# Nanobody substitutions at the interface with CysO-cysteine peptidase

An asparagine on a loop of CysO-cysteine peptidase, from Actinomycetes, stood out at this site: the starting nanobody gripped it with both CDR2 backbone and a framework arginine. Beside it lay a patch of aromatic and aliphatic side chains. All structures and binding effects here were computed, so they are plausible estimates rather than measurements.

Target sequence: MLSIRRDIVDAIVEHARKDHPDEACGVVAGPVGSDRPERFIPMLNAARSPTFYEFDSMDLLRLYREMDDNDEEPVVIYHSHTATEAYPSRTDVSLANEPGAHYVLVSPRDDDTHDFRSFRIVDGEVTEEEVQVIDGE

Starting nanobody: QVQLVQSGGGLVQAGGSLRLSCAASVRISSIEIWGWYRQAPGKQRELVADIKLLGRINYADSGKGRFTISRDNAKNTVYLQMNRLKPEDTAVYYCHAKLLTEDGREAWGQGTQVTVSS

Here is the predicted structure of the unmutated complex.
């Protein structure tokens, strides 16, 4: 189960809509070992692609330096699908190498609706989990 | 200084399997790209497979479909599972890491011999 604040969900969806038709991607950081997504970190899709996402090496360096400074780790790794459902593709599964993270996919279906789904991806095996949207503090 | 300590090589008959391991002296978050190269006698060192932090897993064509790279974050260890081994896979296998730093400093494991008999 993924428990996530509404303001973070809204920020992820907004990023997905803003970057359309390219895939949006990013991280939500939280305290090490907490499983609590707390800090939304949108990132540039270095691939600039509607079907694939990739992080730039210098952006990764900045991300991890900042998280280390804050005693954080990636809790959510998200990206958007622009033409397909919010489910991990075979490529997404092969790219998922953080088994402790929640993999979130967003698919903006039209102007008013979207899919927001969360998955655990462990050793190539995909398990969908419940998303509980909470009001933050 | 980053150290990469390898284990798991040896002699195996064609069609067999081996699992290589490589333990790092640093957290995986300090490694941008982590993987395996190999070098057969008289040949250039070539990529086998690697994992980019929060990114792509790459496989060289020679082992695609037979080799699987994986990572255990708790143990700071990367693995190469090699199935359906062929005599052509005989080589010294090297663990390799590109560090997550501005200069992209690299580290190499000591190498392990894999010998596949026909």

That asparagine, target N97, hydrogen-bonded to binder R71 and to the backbone of binder K52 and G55 (numbering is sequential along each chain, not by an antibody scheme). Binder L54 in CDR2 lay against target F55, L60, Y64, I77 and E98, while binder L100 in CDR3 covered L60, L61 and Y64 on a target helix.

## L54M, L100W and T101D

With L54M, L100W and T101D, the nanobody was predicted to bind far worse than the starting design. Both leucines had rested on the hydrophobic patch, whereas T101 only grazed target L61. The variant could not be placed reliably on the target, leaving its new contacts unknown.

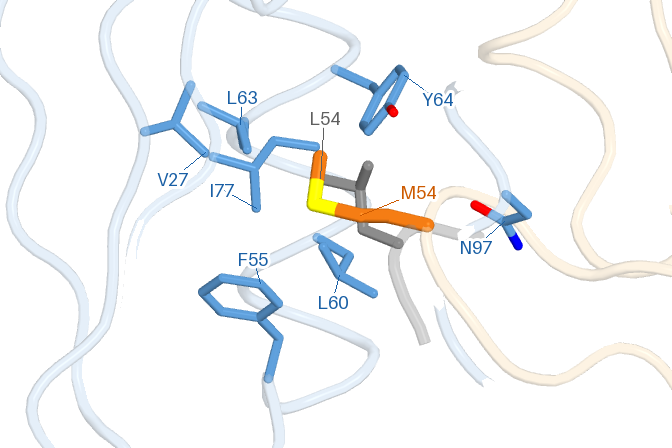
L54M among target F55, L60, Y64 and I77, with the old side chain gray, the new one orange and target residues blue. Only one of the repeated predictions is pictured each time, with dashes for its possible hydrogen bonds; only those that persist from model to model count as bonds in the text.

## L53Y, L54A and T101I

Combining L53Y, L54A and T101I made predicted affinity fall steeply, and no dependable binding mode emerged. Binder L53 had leaned on target Y64. Alanine probably left much of the space around binder position 54 unfilled, though the other substitutions may have contributed.

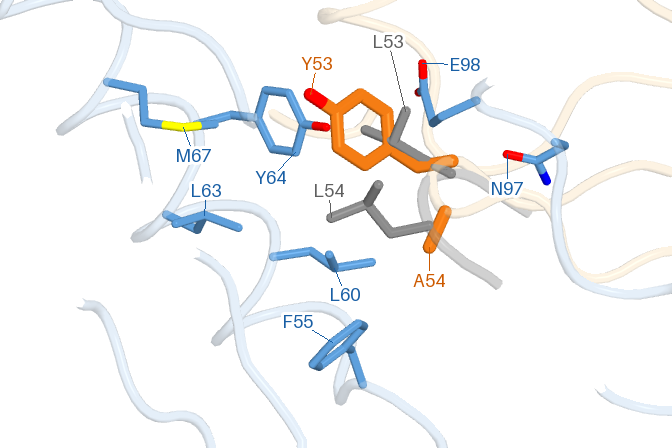
L54A and L53Y, laid onto the earlier design's pose, near target F55, L60 and Y64.

## K52H and R56F

The K52H and R56F variant was much less likely to bind, by the model. Binder K52 had held target N97 through its backbone, and R56 had lain against target F52 and L95. Phenylalanine might seem suited to those neighbours, but the complex was too uncertain to explain the result.

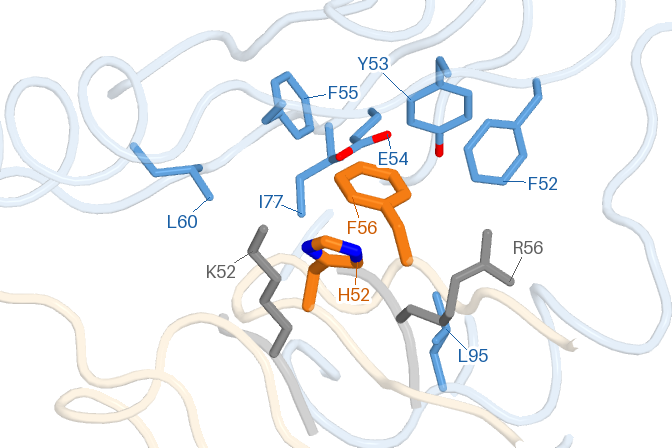
R56F and K52H with target F52, Y53, F55 and L95.

## L54M and T101E

Pairing L54M with T101E decreased predicted affinity and left the binding mode unresolved. Flexible methionine may fill the space beside target F55 and L60 less snugly than branched leucine, but its effect could not be separated from the new charge near target L61.

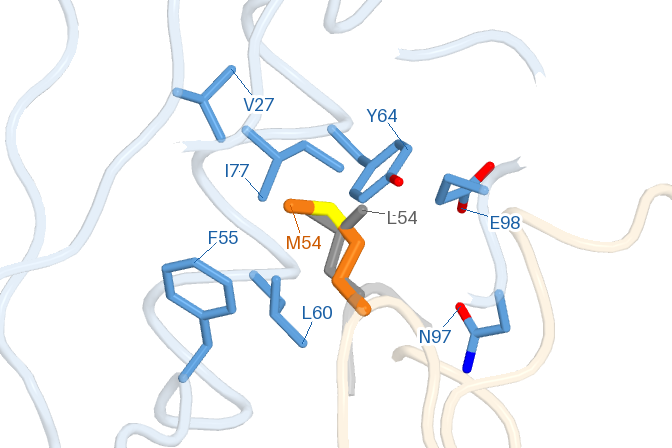
L54M surrounded by target V27, F55, L60, Y64 and I77.

## G55W and L100M

Together, G55W and L100M were predicted to be strongly deleterious. No trustworthy contacts were available for either. Tryptophan may have disturbed the binder turn that held target N97, or methionine may have fitted the target helix less well.

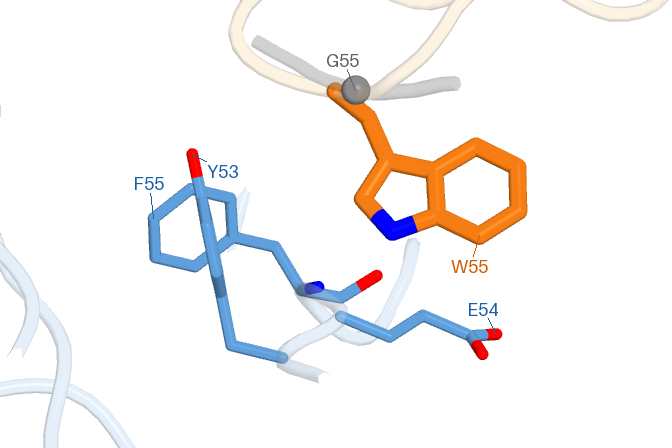
G55W beside target Y53, E54 and F55.

## R27Y, I28R and L54V

After R27Y, I28R and L54V, predicted affinity fell sharply and the nanobody's placement was uncertain. The variant gave up the arginine that had formed a salt bridge with target D68, and shortened the side chain reaching toward target I77. Either could have mattered; binder I28 had no consistent contact to lose.

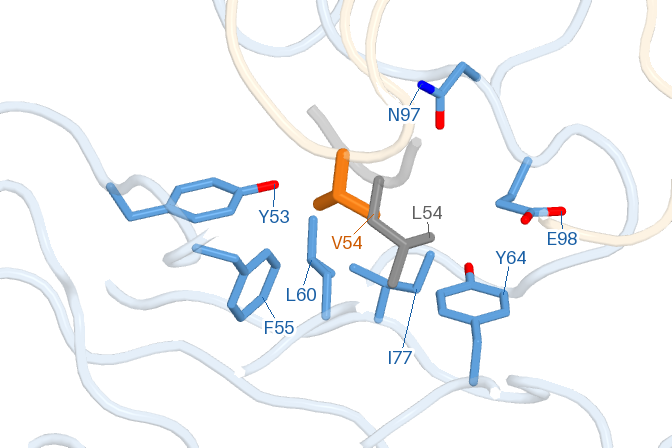
L54V among target F55, L60, Y64 and I77.

## L54F

On its own, L54F was predicted to bind far worse. Hydrophobicity was thus not enough at this position. The variant had no reliable placement, but a reasonable inference is that the space among target F55, L60, Y64 and I77 suited the particular shape of leucine.

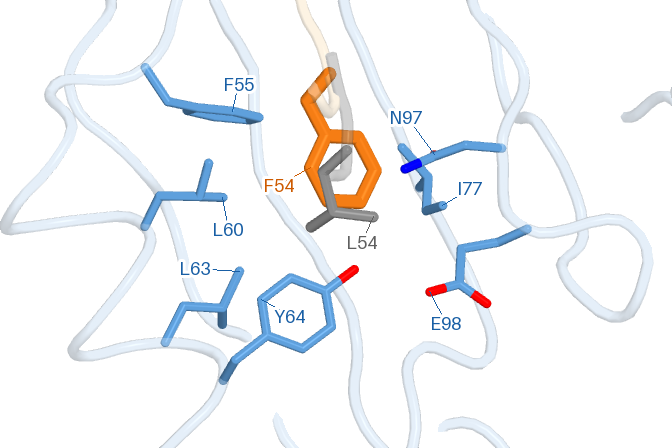
L54F with target F55, L60, L63, Y64 and I77.

## I28Y

The single substitution I28Y raised predicted affinity, and this variant replaced the starting design as the best design so far. Where isoleucine had made no lasting contact, tyrosine just brushed target E98. So faint a contact did not readily explain the gain.

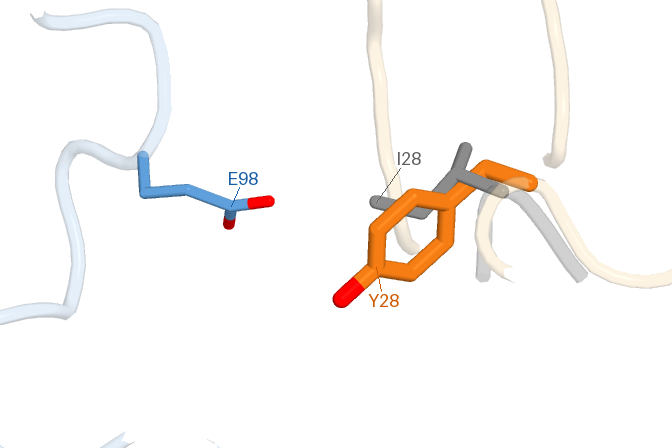
I28Y near target E98.

## K52F, I57V and E102F

Adding K52F, I57V and E102F to the I28Y design made it much less likely to bind, by the model. Phenylalanine could not replace the salt bridge from binder E102 to target R65, which is one possible cause. Binder K52 had bonded to target N97 and I57 had skimmed target S94, but the new contacts could not be established.

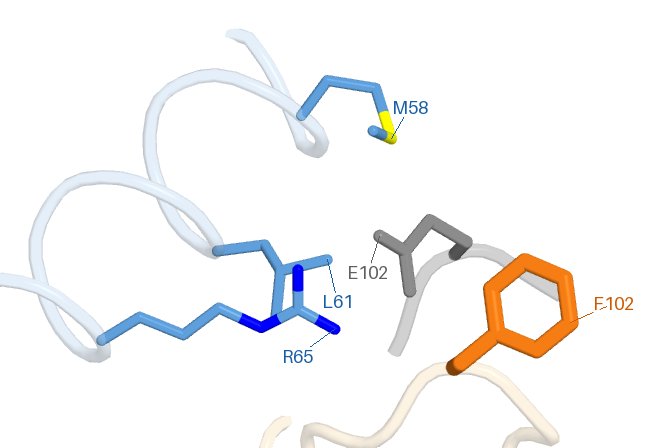
E102F beside target M58, L61 and R65.

## E32G and L100F

E32G with L100F brought a large decrease in predicted affinity, with no clear binding mode. Glycine removed the side chain that hydrogen-bonded to target S57, and phenylalanine put a rigid ring where leucine had met target L60, L61 and Y64. Both may have been costly.

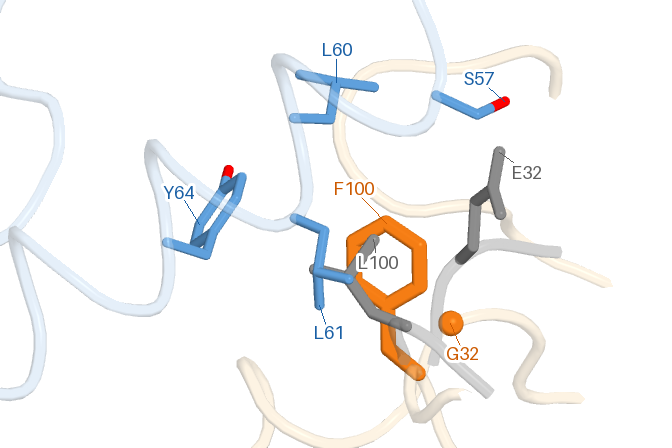
L100F and E32G with target S57, L60, L61 and Y64.

## G55M, L100M and E102Y

The variant carrying G55M, L100M and E102Y was predicted to bind worse than the best design so far. Binder M55 lay against target E54 and F55, M100 kept the leucine's partners, Y102 met target M58 and L61, and L54 gained target P74. However, the backbone bond from position 55 to target N97 and the salt bridge to target R65 were gone. The added packing apparently did not repay these polar losses.

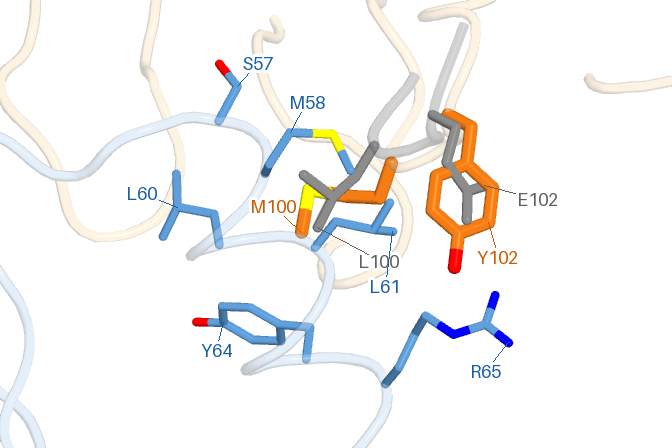
L100M and E102Y along target M58, L60, L61, Y64 and R65.

## G55I and L100V

G55I plus L100V was predicted to be highly deleterious, and the complex was too doubtful to give contacts. Isoleucine, branched close to the backbone, may have strained the turn at target N97, while the shorter valine may have reached the target helix poorly.

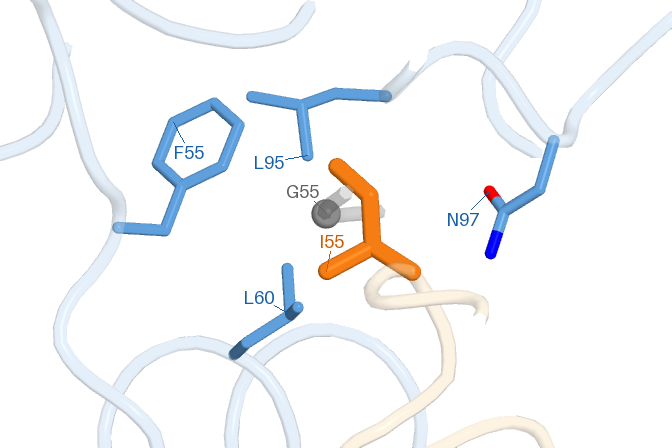
G55I near target F55, L60, L95 and N97.

## L54F and G55N

When L54F came with G55N, predicted affinity fell far below that of the I28Y design. As with L54F alone, no convincing placement was found. The phenylalanine could account for that, so little was learned about asparagine at binder position 55.

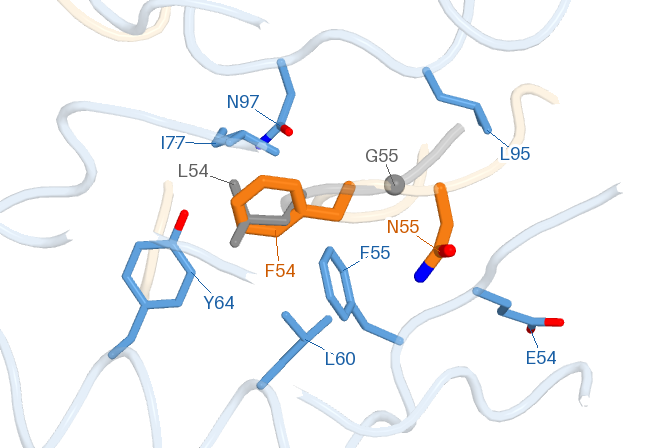
L54F and G55N with target F55, L60, I77 and N97.

## S29T and K52V

S29T and K52V were jointly predicted to be beneficial, and both joined I28Y in the best design so far. Binder T29 rested on target Y64 as serine had, and V52 kept the backbone hydrogen bond to target N97, which evidently did not require lysine. The unchanged contacts revealed neither the cause of the gain nor which substitution supplied it.

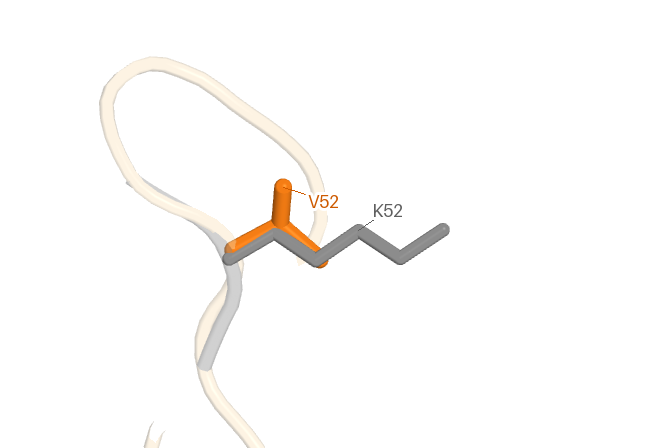
K52V, with no target residue close enough to be drawn.

## V52K, G55Y and R56H

With V52K, G55Y and R56H, predicted affinity increased, and all three were carried forward. The restored K52 kept its backbone bond to target N97. Binder Y55 lost the glycine's bond to N97 but settled against target Y53 and F55. Binder R56 had by then formed a salt bridge with target E54; H56 gave that up, retained target L95, and added target F52 and a backbone bond to N97.

Nearby, binder L54 traded target Y64 and E98 for V27 and P74, and binder I57 gained target L95. The loop seems to have won aromatic packing while moving its hold on N97 along by a residue. That may distinguish it from the earlier G55 variants, although no substitution here was tested alone.

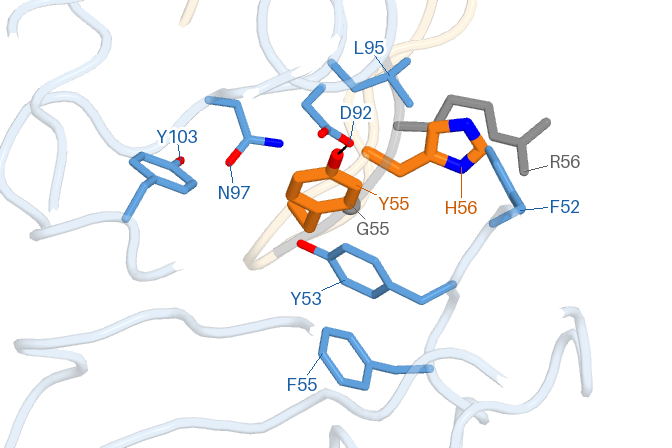
G55Y and R56H among target F52, Y53, F55, L95 and N97.

## K52P and H56P

The K52P and H56P variant was predicted to bind far worse than the best design so far. Binder P52 only grazed target N97, and P56 lay against target Y53, T91 and L95. Both backbone bonds to N97 vanished, as did its contact with binder I57. Proline lacks an amide hydrogen and restricts the backbone, which probably disrupted this grip. New contacts from binder R71 to N97 and binder K98 to target S57 did not compensate.

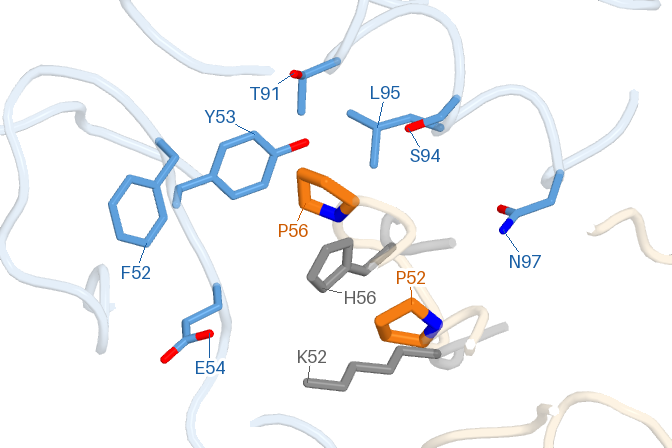
H56P and K52P with target Y53, T91, L95 and N97.

## I28Y, S29T, G55Y and R56H together

The best design overall carried I28Y, S29T, G55Y and R56H, with lysine back at position 52. It was predicted to bind far better than the start, and its interface was modelled with confidence.

Final nanobody: QVQLVQSGGGLVQAGGSLRLSCAASVRYTSIEIWGWYRQAPGKQRELVADIKLLYHINYADSGKGRFTISRDNAKNTVYLQMNRLKPEDTAVYYCHAKLLTEDGREAWGQGTQVTVSS

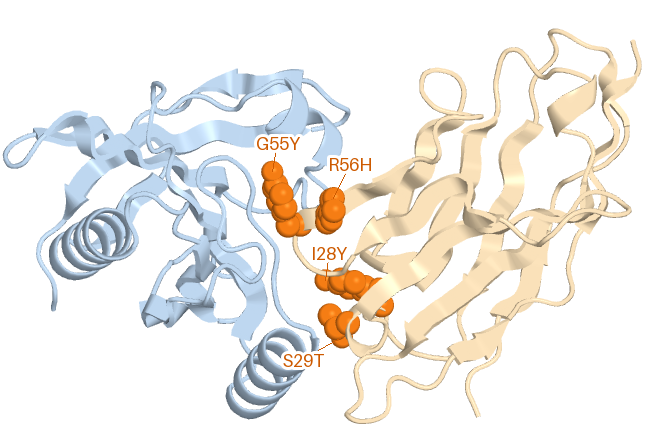
The whole final complex, with the target pale blue, the binder pale orange and side chains that differ from the start as orange spheres.

## What the predictions favored

The predictions favored a CDR2 that held target N97 through the backbone of binder positions 52 and 56, supported by framework R71 and N73 around target N97 and E98. They favored leucine at binder position 54, among target V27, F55, L60, P74 and I77. Tyrosine at 55 and histidine at 56, introduced together, covered target F52, Y53, F55 and L95. In CDR1, tyrosine at 28 helped for unclear reasons, while T29 joined CDR2's L53 on target Y64.

Along the target helix, the preferred design kept binder L100 for hydrophobic packing, flanked by binder E32 bonding to target S57 and binder E102 pairing with target R65. Every variant that altered these three was predicted to bind worse, though always alongside other substitutions. The predictions argued against replacing binder L54, against prolines at 52 and 56 together, and against giving up polar anchors merely to add hydrophobic contact.